# Notebook: a nanobody against a mycobacterial envelope stress protein

The target is an Asp23/Gls24 family envelope stress response protein from Mycobacterium; the chain used may be a single domain of it.

Target sequence: MTDKGPGGEDEKFSRGSTVVHDRVAQRLAVQAALETEHVCPHSSGLDKITGKALPHAQLTVRGNRVRGDVKVAVQWPAPAVQVARNVQRNVVRALSGLAGFDVDDVDVTVAHVSRVSSRRVQ

Starting nanobody, numbered straight along the chain: EVQLLESGGGLVQPGGSLRLSCAASGRLSIFKIIAWFRQAPGKERELVSEILGRRYIYYADSVKGRFTISRDNSKNTLYLQMNSLKPEDTAVYYCNATRVIDGRPYPYWGQGTLVTVSS

Structure prediction before any mutation:
């Protein structure tokens, strides 16, 4: 449950600081997502140009509170729902336990499933 | 300085239940992660369950559906309800909590409580 306590300090956050914190949170989330079993990097030619390579994190930091989404690619065969849950755990753990953010919402979506025959990591 | 003290361990038959408690000497709400770990004889310590922040709860696959983590901030206590216990759940169970001060994580551990599941 999101707490309604003394979270008012996030409204006083400077515009320049907000951009820096957003990038830090996003980079940490991408790293945590990549460390998750069955998650793989993915990009196509257009994705490289548009910056939509996976994992992709769109996170906003206001005060100490973080919200947004993370999109990942998974290596088939994998249970996509379970992988998304594991990514969420790793991302929230990194944001909370390493960086000290208060995580409001982090939604994880499996945006791509790689079906290329893989090495034995089952 | 916060201290964590586990209780509620003991001997129980397979299929039985136990409820572990971890009392904190200060406010439990200051921790970004609160968790239960266990260590069986001859094995490495493993995560059983954790609460990340206020609302994200995760369980090890081996305990899903049988164990429930919860906390009561008014009593500064973390709980682990263990149902349908199996001999492989035999272990010392540890309470663990992490706070972040000035961007640095500080973990705290209890001393453990023994759970034995045996006929």
């Amino acid at each position: 449950m999101t707490d309604k306590g003394p979270g008012g300090e996030d409204e006083k956050f400077s515009r320049g600081s907000t951009v820096v914190h957003d990038r830090v949170a996003q980079r940490l989330a991408v790293q945590a997502a990549l460390e998750t079993e069955h998650v793989c990097p993915h990009s196509s030619g257009l994705d490289k140009i548009t910056g939509k390579a996976l994992p992709h994190a769109q996170l906003t930091v206001r005060g100490n509170r973080v919200r947004g989404d993370v999109k990942v690619a998974v290596q088939w065969p994998a249970p996509a729902v379970q992988v998304a849950r594991n990514v969420q755990r790793n991302v929230v753990r990194a944001l909370s336990g390493l960086a000290g953010f208060d995580v409001d919402d982090v939604d994880v979506t499996v945006a791509h499933v790689s079906r290329v025959s893989s090495r034995r990591v089952q | 300085e916060v201290q964590l003290l586990e209780s509620g361990g003991g001997l129980v038959q397979p299929g039985g239940s136990l409820r572990l408690s971890c009392a904190a000497s200060g406010r439990l709400s200051i921790f970004k992660i609160i968790a239960w770990f266990r260590q069986a004889p001859g094995k490495e310590r493993e995560l059983v369950s954790e609460i990340l922040g206020r609302r994200y709860i995760y369980y090890a696959d081996s305990v899903k559906g049988r164990f429930t983590i919860s906390r009561d901030n008014s009593k500064n206590t973390l709980y682990l309800q263990m149902n349908s216990l199996k001999p492989e759940d035999t272990a010392v169970y540890y309470c663990n909590a992490t706070r972040v001060i000035d961007g640095r994580p500080y973990p705290y551990w209890g001393q453990g409580t023994l759970v034995t599941v045996s006929s």

Every structure and every binding outcome below was computed, the outcomes being estimates from predicted interfaces, and nothing here has been measured.

## CDR2 against the target's helix

Trial 1 was the mutation tyrosine 56 to arginine. In the starting design, the binder's Tyr56, in CDR2, packed on the target's Gln88, Val92 and Val103, and its side chain hydrogen-bonded to the backbone of Val106. For this mutation the model expected binding to fall, and by a large margin, so the starting design remained the incumbent. No reliable placement emerged for Arg56, so its new contacts are unknown. A likely reason is that arginine brought charge but no aromatic ring to cover the two valines.

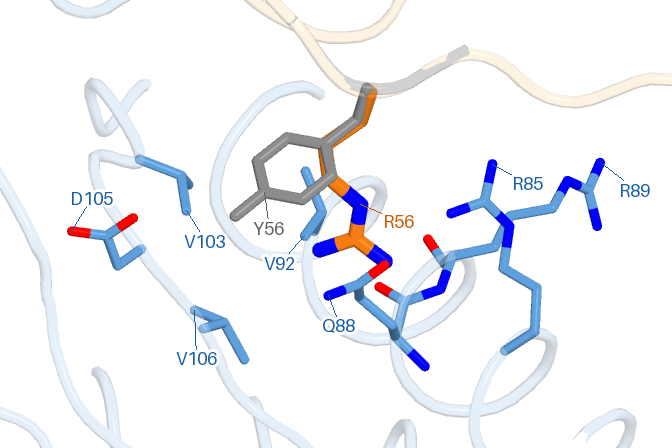
Tyrosine 56 to arginine, with the variant laid onto the earlier design's pose: old side chain gray, new one orange, and target residues including Gln88, Val92, Val103 and Val106 blue. Throughout, dashed lines are the polar contacts of just the one model drawn; the text goes by what most predictions agree on, which may be fewer bonds.

Trial 2 was leucine 52 to proline, also in CDR2. The binder's Leu52 packed on the target's Val92 and on Arg93 beside it in the helix. Once proline was introduced, the predicted interaction between binder and target weakened plainly, and the mutation was dropped. The model gave no dependable position for Pro52. Proline is smaller than leucine and stiffens the backbone, which may have cost the loop its fit, though no contacts were available to confirm it.

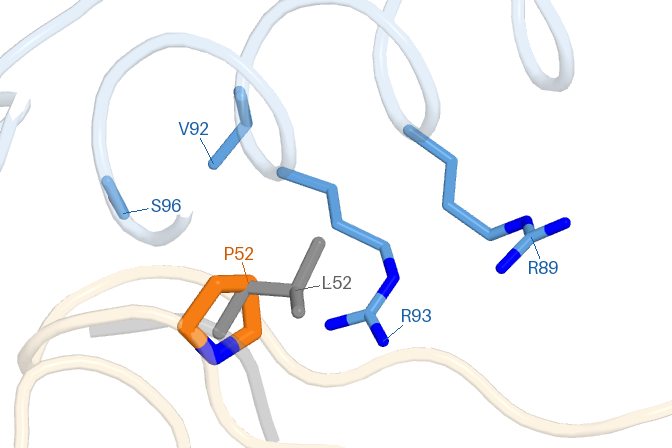
Leucine 52 to proline, drawn with the target's Arg89, Val92, Arg93 and Ser96.

Trial 3 was tyrosine 58 to leucine. The binder's Tyr58 lay across the target's Arg89, and its side chain hydrogen-bonded both to Gln88 and to the backbone of Arg89. Introducing leucine gave a large decline in predicted binding, and the incumbent stood. Leu58 could not be placed with confidence. The simplest inference is that leucine, greasy and without a polar group, could not replace either hydrogen bond.

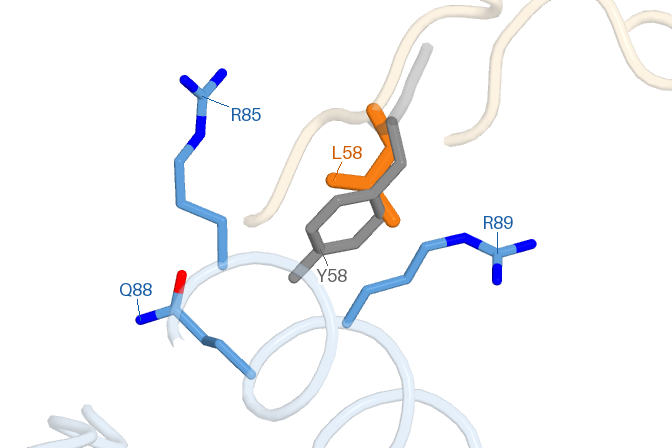
Tyrosine 58 to leucine, drawn with the target's Arg85, Gln88 and Arg89.

## CDR3 and the glycine turn

Trial 4 was valine 100 to isoleucine, in CDR3. The binder's Val100 packed on two target glycines: Gly97, near the end of the helix, and Gly100, in the loop that follows. Were the binder to take on isoleucine here, the predicted result would be a large loss of binding, so valine was kept. The new side chain had no trustworthy pose. Isoleucine is one carbon larger than valine, and that extra bulk may not have fitted against the glycines.

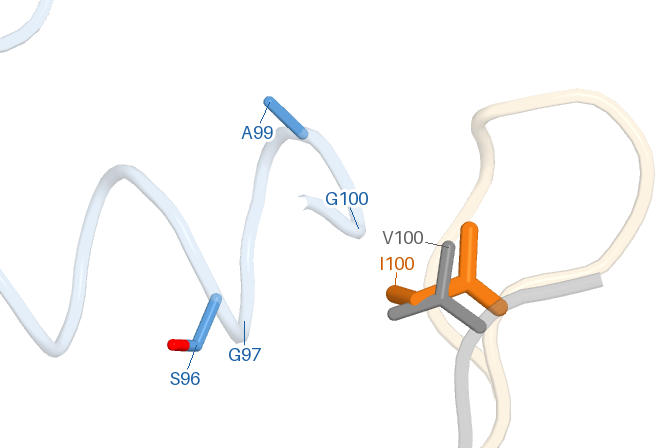
Valine 100 to isoleucine, drawn with the target's Ser96, Gly97, Ala99 and Gly100.

## The tip of CDR2

Trial 5 was glycine 53 to serine. Gly53, in the binder's CDR2, had made no steady contact with the target. As far as predicted binding went, the mutation was beneficial, by a plain margin, and the design carrying Ser53 became the incumbent. The new side chain packed on the target's Val103 and hydrogen-bonded to that residue's backbone. In the same model, the binder's Arg55 lost its salt bridge with the target's Asp105. The gain probably came from the small polar group that serine added where glycine had none.

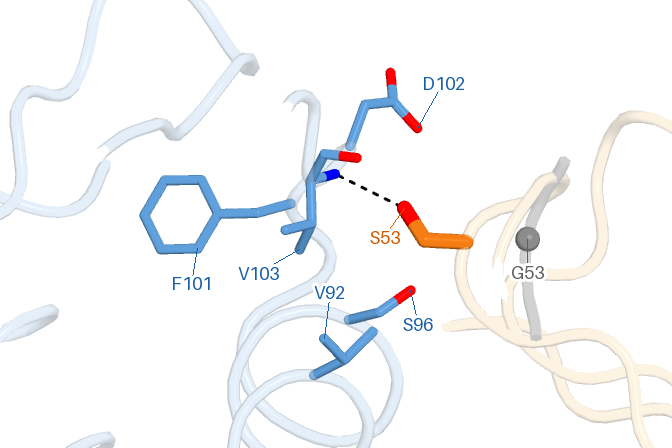
Glycine 53 to serine, drawn with the target's Val92, Ser96, Phe101, Asp102 and Val103.

Trial 6, built on the Ser53 design, was arginine 54 to glycine. The binder's Arg54 sat close to the target's Arg65, a pairing of like charges. The binder bearing Gly54 nevertheless fell far short of the incumbent in the prediction, and Arg54 stayed. Its pose was too uncertain to read. Removing a repulsion might have been expected to help, so the contacts do not explain this result; glycine's added backbone flexibility is one possible cause.

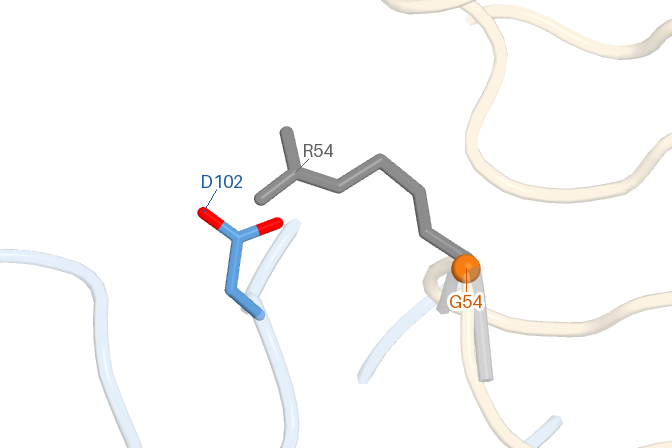
Arginine 54 to glycine, with the variant laid onto the earlier design's pose and the target's Asp102 drawn.

Trial 7 was tyrosine 56 to asparagine. In the incumbent, the binder's Tyr56 still packed on the target's Gln88, Val92 and Val103, and its side chain now hydrogen-bonded to the backbones of both Asp104 and Val106. For asparagine the model expected binding to fall steeply, and the mutation was rejected. No contacts could be assigned to Asn56. Asparagine is polar and can hydrogen-bond, but like the arginine of trial 1 it lacks the ring, which was probably what mattered.

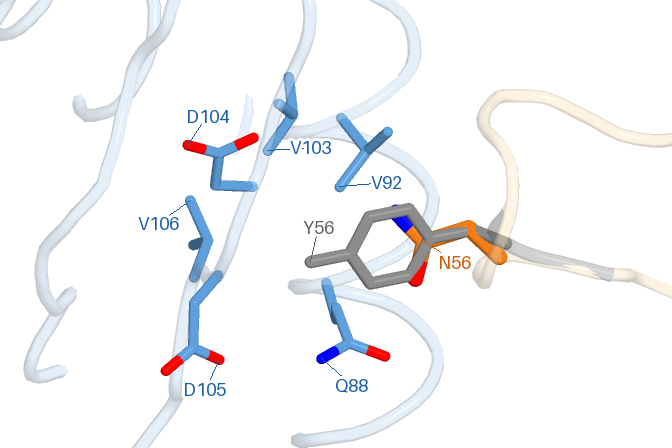
Tyrosine 56 to asparagine, with the variant laid onto the earlier design's pose and target residues including Gln88, Val92, Val103, Asp104 and Val106 drawn.

## Glutamate 50 and the helix arginines

Trial 8 was glutamate 50 to glutamine. The binder's Glu50, at the start of CDR2, formed salt bridges with two arginines of the target's helix, Arg89 and Arg93. Once glutamine was introduced, the predicted interaction weakened greatly, and glutamate was retained. Gln50 had no settled position in the model. Since glutamine is nearly the same size as glutamate but neutral, the missing negative charge is the likely reason.

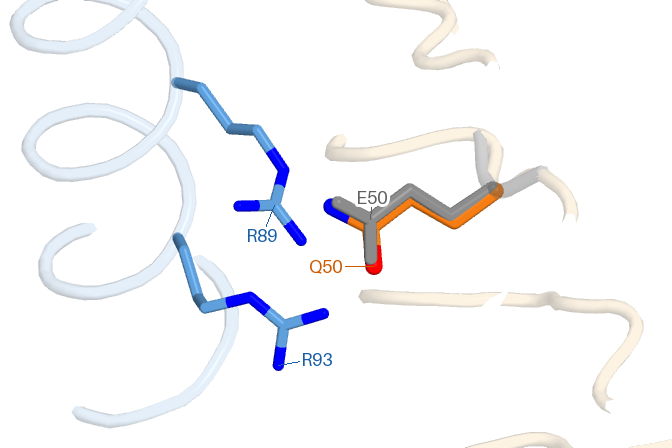
Glutamate 50 to glutamine, with the variant laid onto the earlier design's pose and the target's Arg89 and Arg93 drawn.

Trial 9 was glutamate 50 to alanine, at the same position and against the same pair of target arginines. Introducing alanine again produced a large decline in predicted binding, and the incumbent was unchanged. As with glutamine, the model offered no firm pose. Alanine removed the charge and most of the side chain together, so this trial alone could not separate the two; beside trial 8, it fits the view that charge was needed.

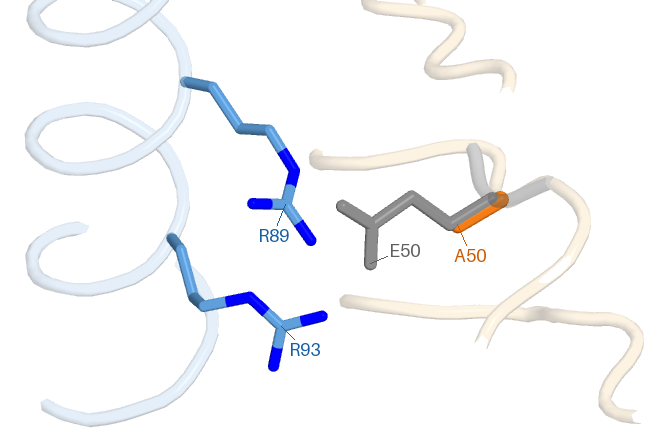
Glutamate 50 to alanine, with the variant laid onto the earlier design's pose and the target's Arg89 and Arg93 drawn.

## CDR3 and CDR2, revisited

Trial 10 was valine 100 to leucine. The binder's Val100 was still packed on the target's Gly97 and Gly100. Were the binder to take on leucine, the predicted outcome would be a large loss of binding, so valine held its place. Here the new side chain could be seen: Leu100 kept its packing on Gly100 but lost Gly97. The binder's Arg54 also no longer sat close to the target's Arg65. Leucine, like isoleucine, is one carbon bigger than valine, and the added size was probably hard to accommodate.

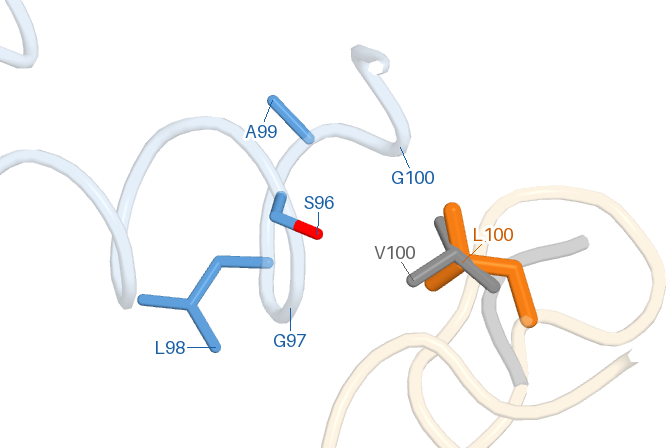
Valine 100 to leucine, drawn with the target's Ser96, Gly97, Leu98, Ala99 and Gly100.

Trial 11 was serine 53 to methionine, at the position altered in trial 5. The binder's Ser53 packed on the target's Val103 and hydrogen-bonded to its backbone. As far as predicted binding went, methionine was strongly detrimental, and serine was kept. Met53 was not placed with any confidence. Methionine is much larger than serine and lacks its hydroxyl, so both the lost hydrogen bond and the added bulk may have counted.

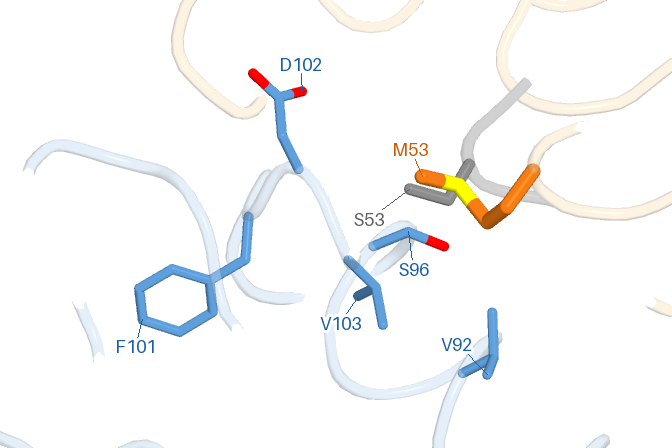
Serine 53 to methionine, drawn with the target's Val92, Ser96, Phe101, Asp102 and Val103.

Trial 12 was tyrosine 58 to asparagine. The binder's Tyr58 had kept its packing on the target's Arg89 and its side-chain hydrogen bonds to Gln88 and to the backbone of Arg89. The binder bearing Asn58 plainly underperformed the incumbent in the prediction, and tyrosine remained. Asn58 still packed on Arg89, but neither hydrogen bond survived, and the binder's Glu50 lost its salt bridge with Arg89. Asparagine is polar but much smaller than tyrosine, and was probably too short to do the same work.

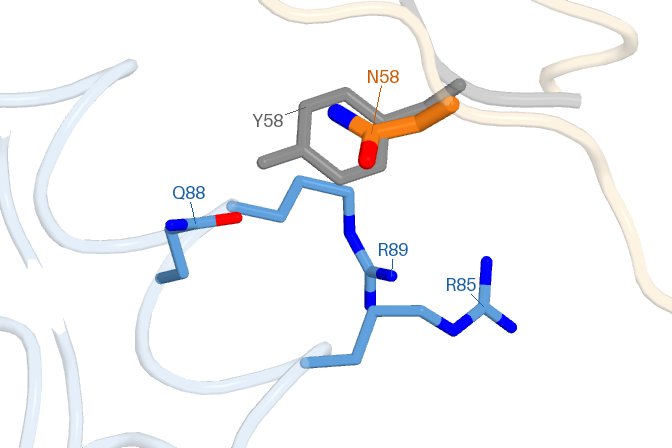
Tyrosine 58 to asparagine, drawn with the target's Arg85, Gln88 and Arg89.

Trial 13 was leucine 52 to isoleucine. In the incumbent, the binder's Leu52 packed on the target's Arg89, Val92 and Arg93. For isoleucine the model expected binding to rise, by a plain margin, and the design with both Ile52 and Ser53 became the incumbent. Ile52 kept Val92 and Arg93 but no longer packed on Arg89, so the contacts listed do not account for the gain. Isoleucine has the same size and greasiness as leucine in a different shape, which may simply have suited the site better.

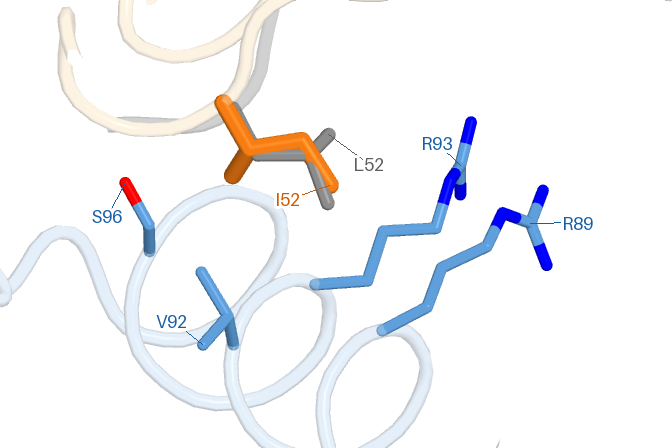
Leucine 52 to isoleucine, drawn with the target's Arg89, Val92, Arg93 and Ser96.

Trial 14 was arginine 54 to glycine, the mutation of trial 6, now made beside Ile52. In this incumbent, the binder's Arg54 had no steady contact with the target. Once glycine was introduced, the predicted interaction persisted essentially unaltered, and the incumbent was kept. Gly54 touched nothing steadily either, while the neighboring Ser53 gained a hydrogen bond to the target's Ser96. With no contact at stake, a neutral result is reasonable, but why the same mutation did so badly in trial 6 stays unexplained.

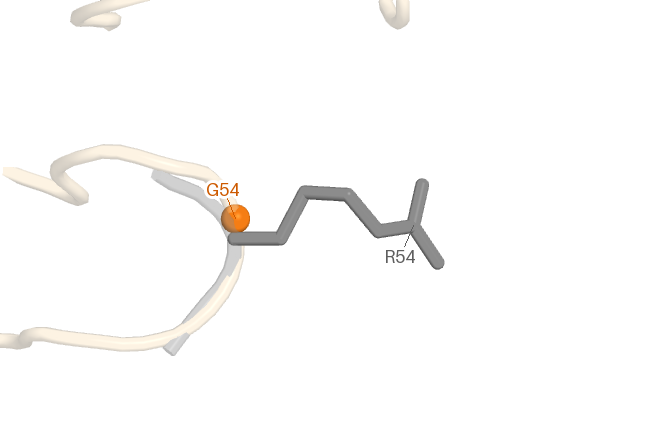
Arginine 54 to glycine in the design with Ile52, where no target residue lies close enough to be drawn.

## CDR1 and the far edge of CDR2

Trial 15 was isoleucine 33 to valine, in CDR1. The binder's Ile33 packed on the target's Arg93 and Gly97. Introducing valine brought no real shift in predicted binding, and the incumbent stayed as it was. Val33 made only slight contact with the same two residues. Valine is one carbon smaller but equally greasy, and that small loss of packing was apparently tolerated.

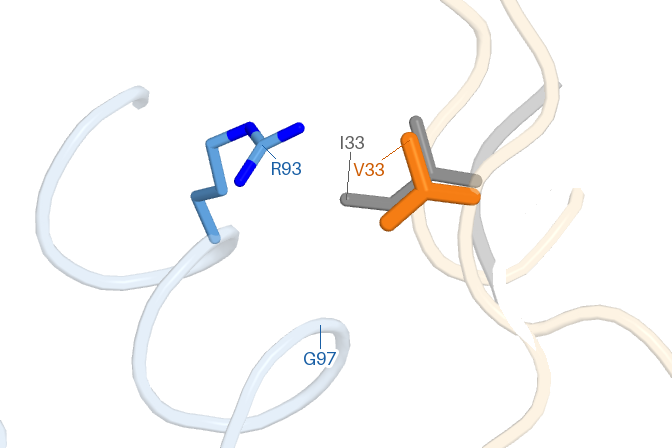
Isoleucine 33 to valine, drawn with the target's Arg93 and Gly97.

Trial 16 repeated tyrosine 56 to asparagine, this time beside Ile52. The binder's Tyr56 had the same contacts as in trial 7: packing on the target's Gln88, Val92 and Val103, and side-chain hydrogen bonds to the backbones of Asp104 and Val106. Were the binder to take on asparagine, the predicted result would again be a large loss of binding, and tyrosine was retained. Asn56 once more lacked a credible pose. The missing ring remains the likeliest reason, and Ile52 did not offset it.

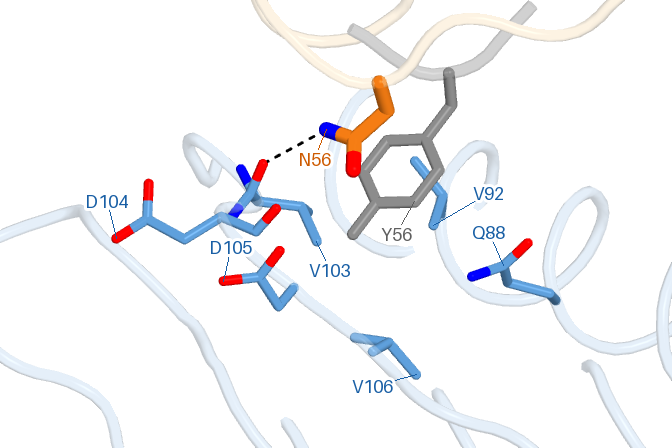
Tyrosine 56 to asparagine in the design with Ile52, drawn with target residues including Gln88, Val92, Val103, Asp104 and Val106.

Trial 17 was arginine 55 to leucine. The binder's Arg55 packed on the target's Asp104, hydrogen-bonded to its backbone, and formed a salt bridge with Asp105. As far as predicted binding went, leucine was neutral, and the incumbent kept its arginine. Leu55 held the packing on Asp104 but lost the hydrogen bond and the salt bridge. Those polar contacts seem to have added little in the prediction, in keeping with trial 5, where binding was predicted to improve even as the same salt bridge disappeared.

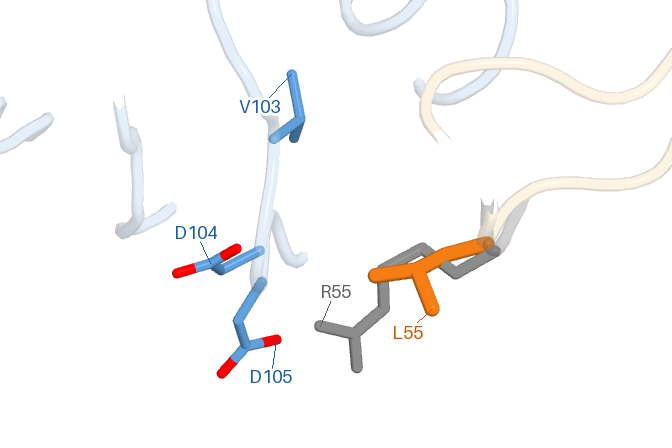
Arginine 55 to leucine, drawn with the target's Val103, Asp104 and Asp105.

## The whole interface

The best design overall was the incumbent from trial 13, which differs from the start by glycine 53 to serine and leucine 52 to isoleucine. Its binding was predicted to be far better than the starting design's, with moderate confidence in the modelled interface.

Final nanobody: EVQLLESGGGLVQPGGSLRLSCAASGRLSIFKIIAWFRQAPGKERELVSEIISRRYIYYADSVKGRFTISRDNSKNTLYLQMNSLKPEDTAVYYCNATRVIDGRPYPYWGQGTLVTVSS

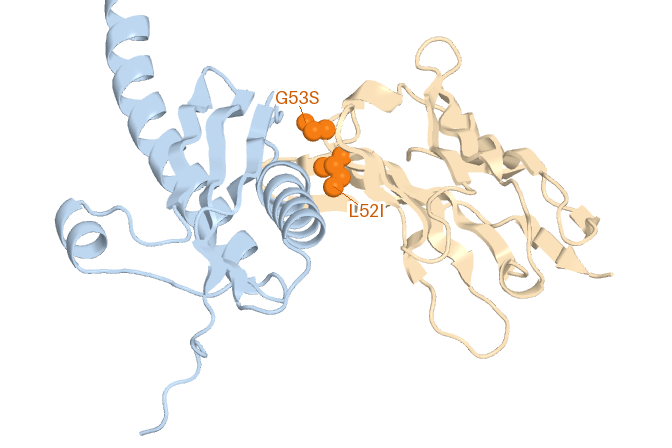
The whole final complex, with the target pale blue, the binder pale orange, and the side chains that differ from the start shown as orange spheres.

## What this target wants from a binder

The predictions favor a CDR2 that covers the target's helix from Gln88 to Arg93 and reaches the loop around Val103. At position 50 they favor a negative charge facing Arg89 and Arg93; a neutral side chain, even one of similar size, was predicted to be costly. Positions 56 and 58 favor tyrosine, which joins an aromatic surface to hydrogen bonding. None of the smaller, greasy or charged replacements tried there was predicted to keep binding.

Position 52 favors a branched, greasy side chain, with isoleucine ahead of leucine and proline best avoided. Position 53 favors small and polar: serine was predicted to beat glycine, and methionine to do much worse. In CDR3, position 100 favors valine against the target's glycines, and even one more carbon was predicted to hurt.

Other positions look more forgiving. Valine can probably stand in for isoleucine at 33, and leucine for arginine at 55. Position 54 calls for caution, since glycine there was predicted to be harmful beside Leu52 but neutral beside Ile52. Lys32, modelled in a salt bridge with the target's Asp102, and Ile57, whose backbone was modelled hydrogen-bonding to Arg85, were never varied, so their importance remains open.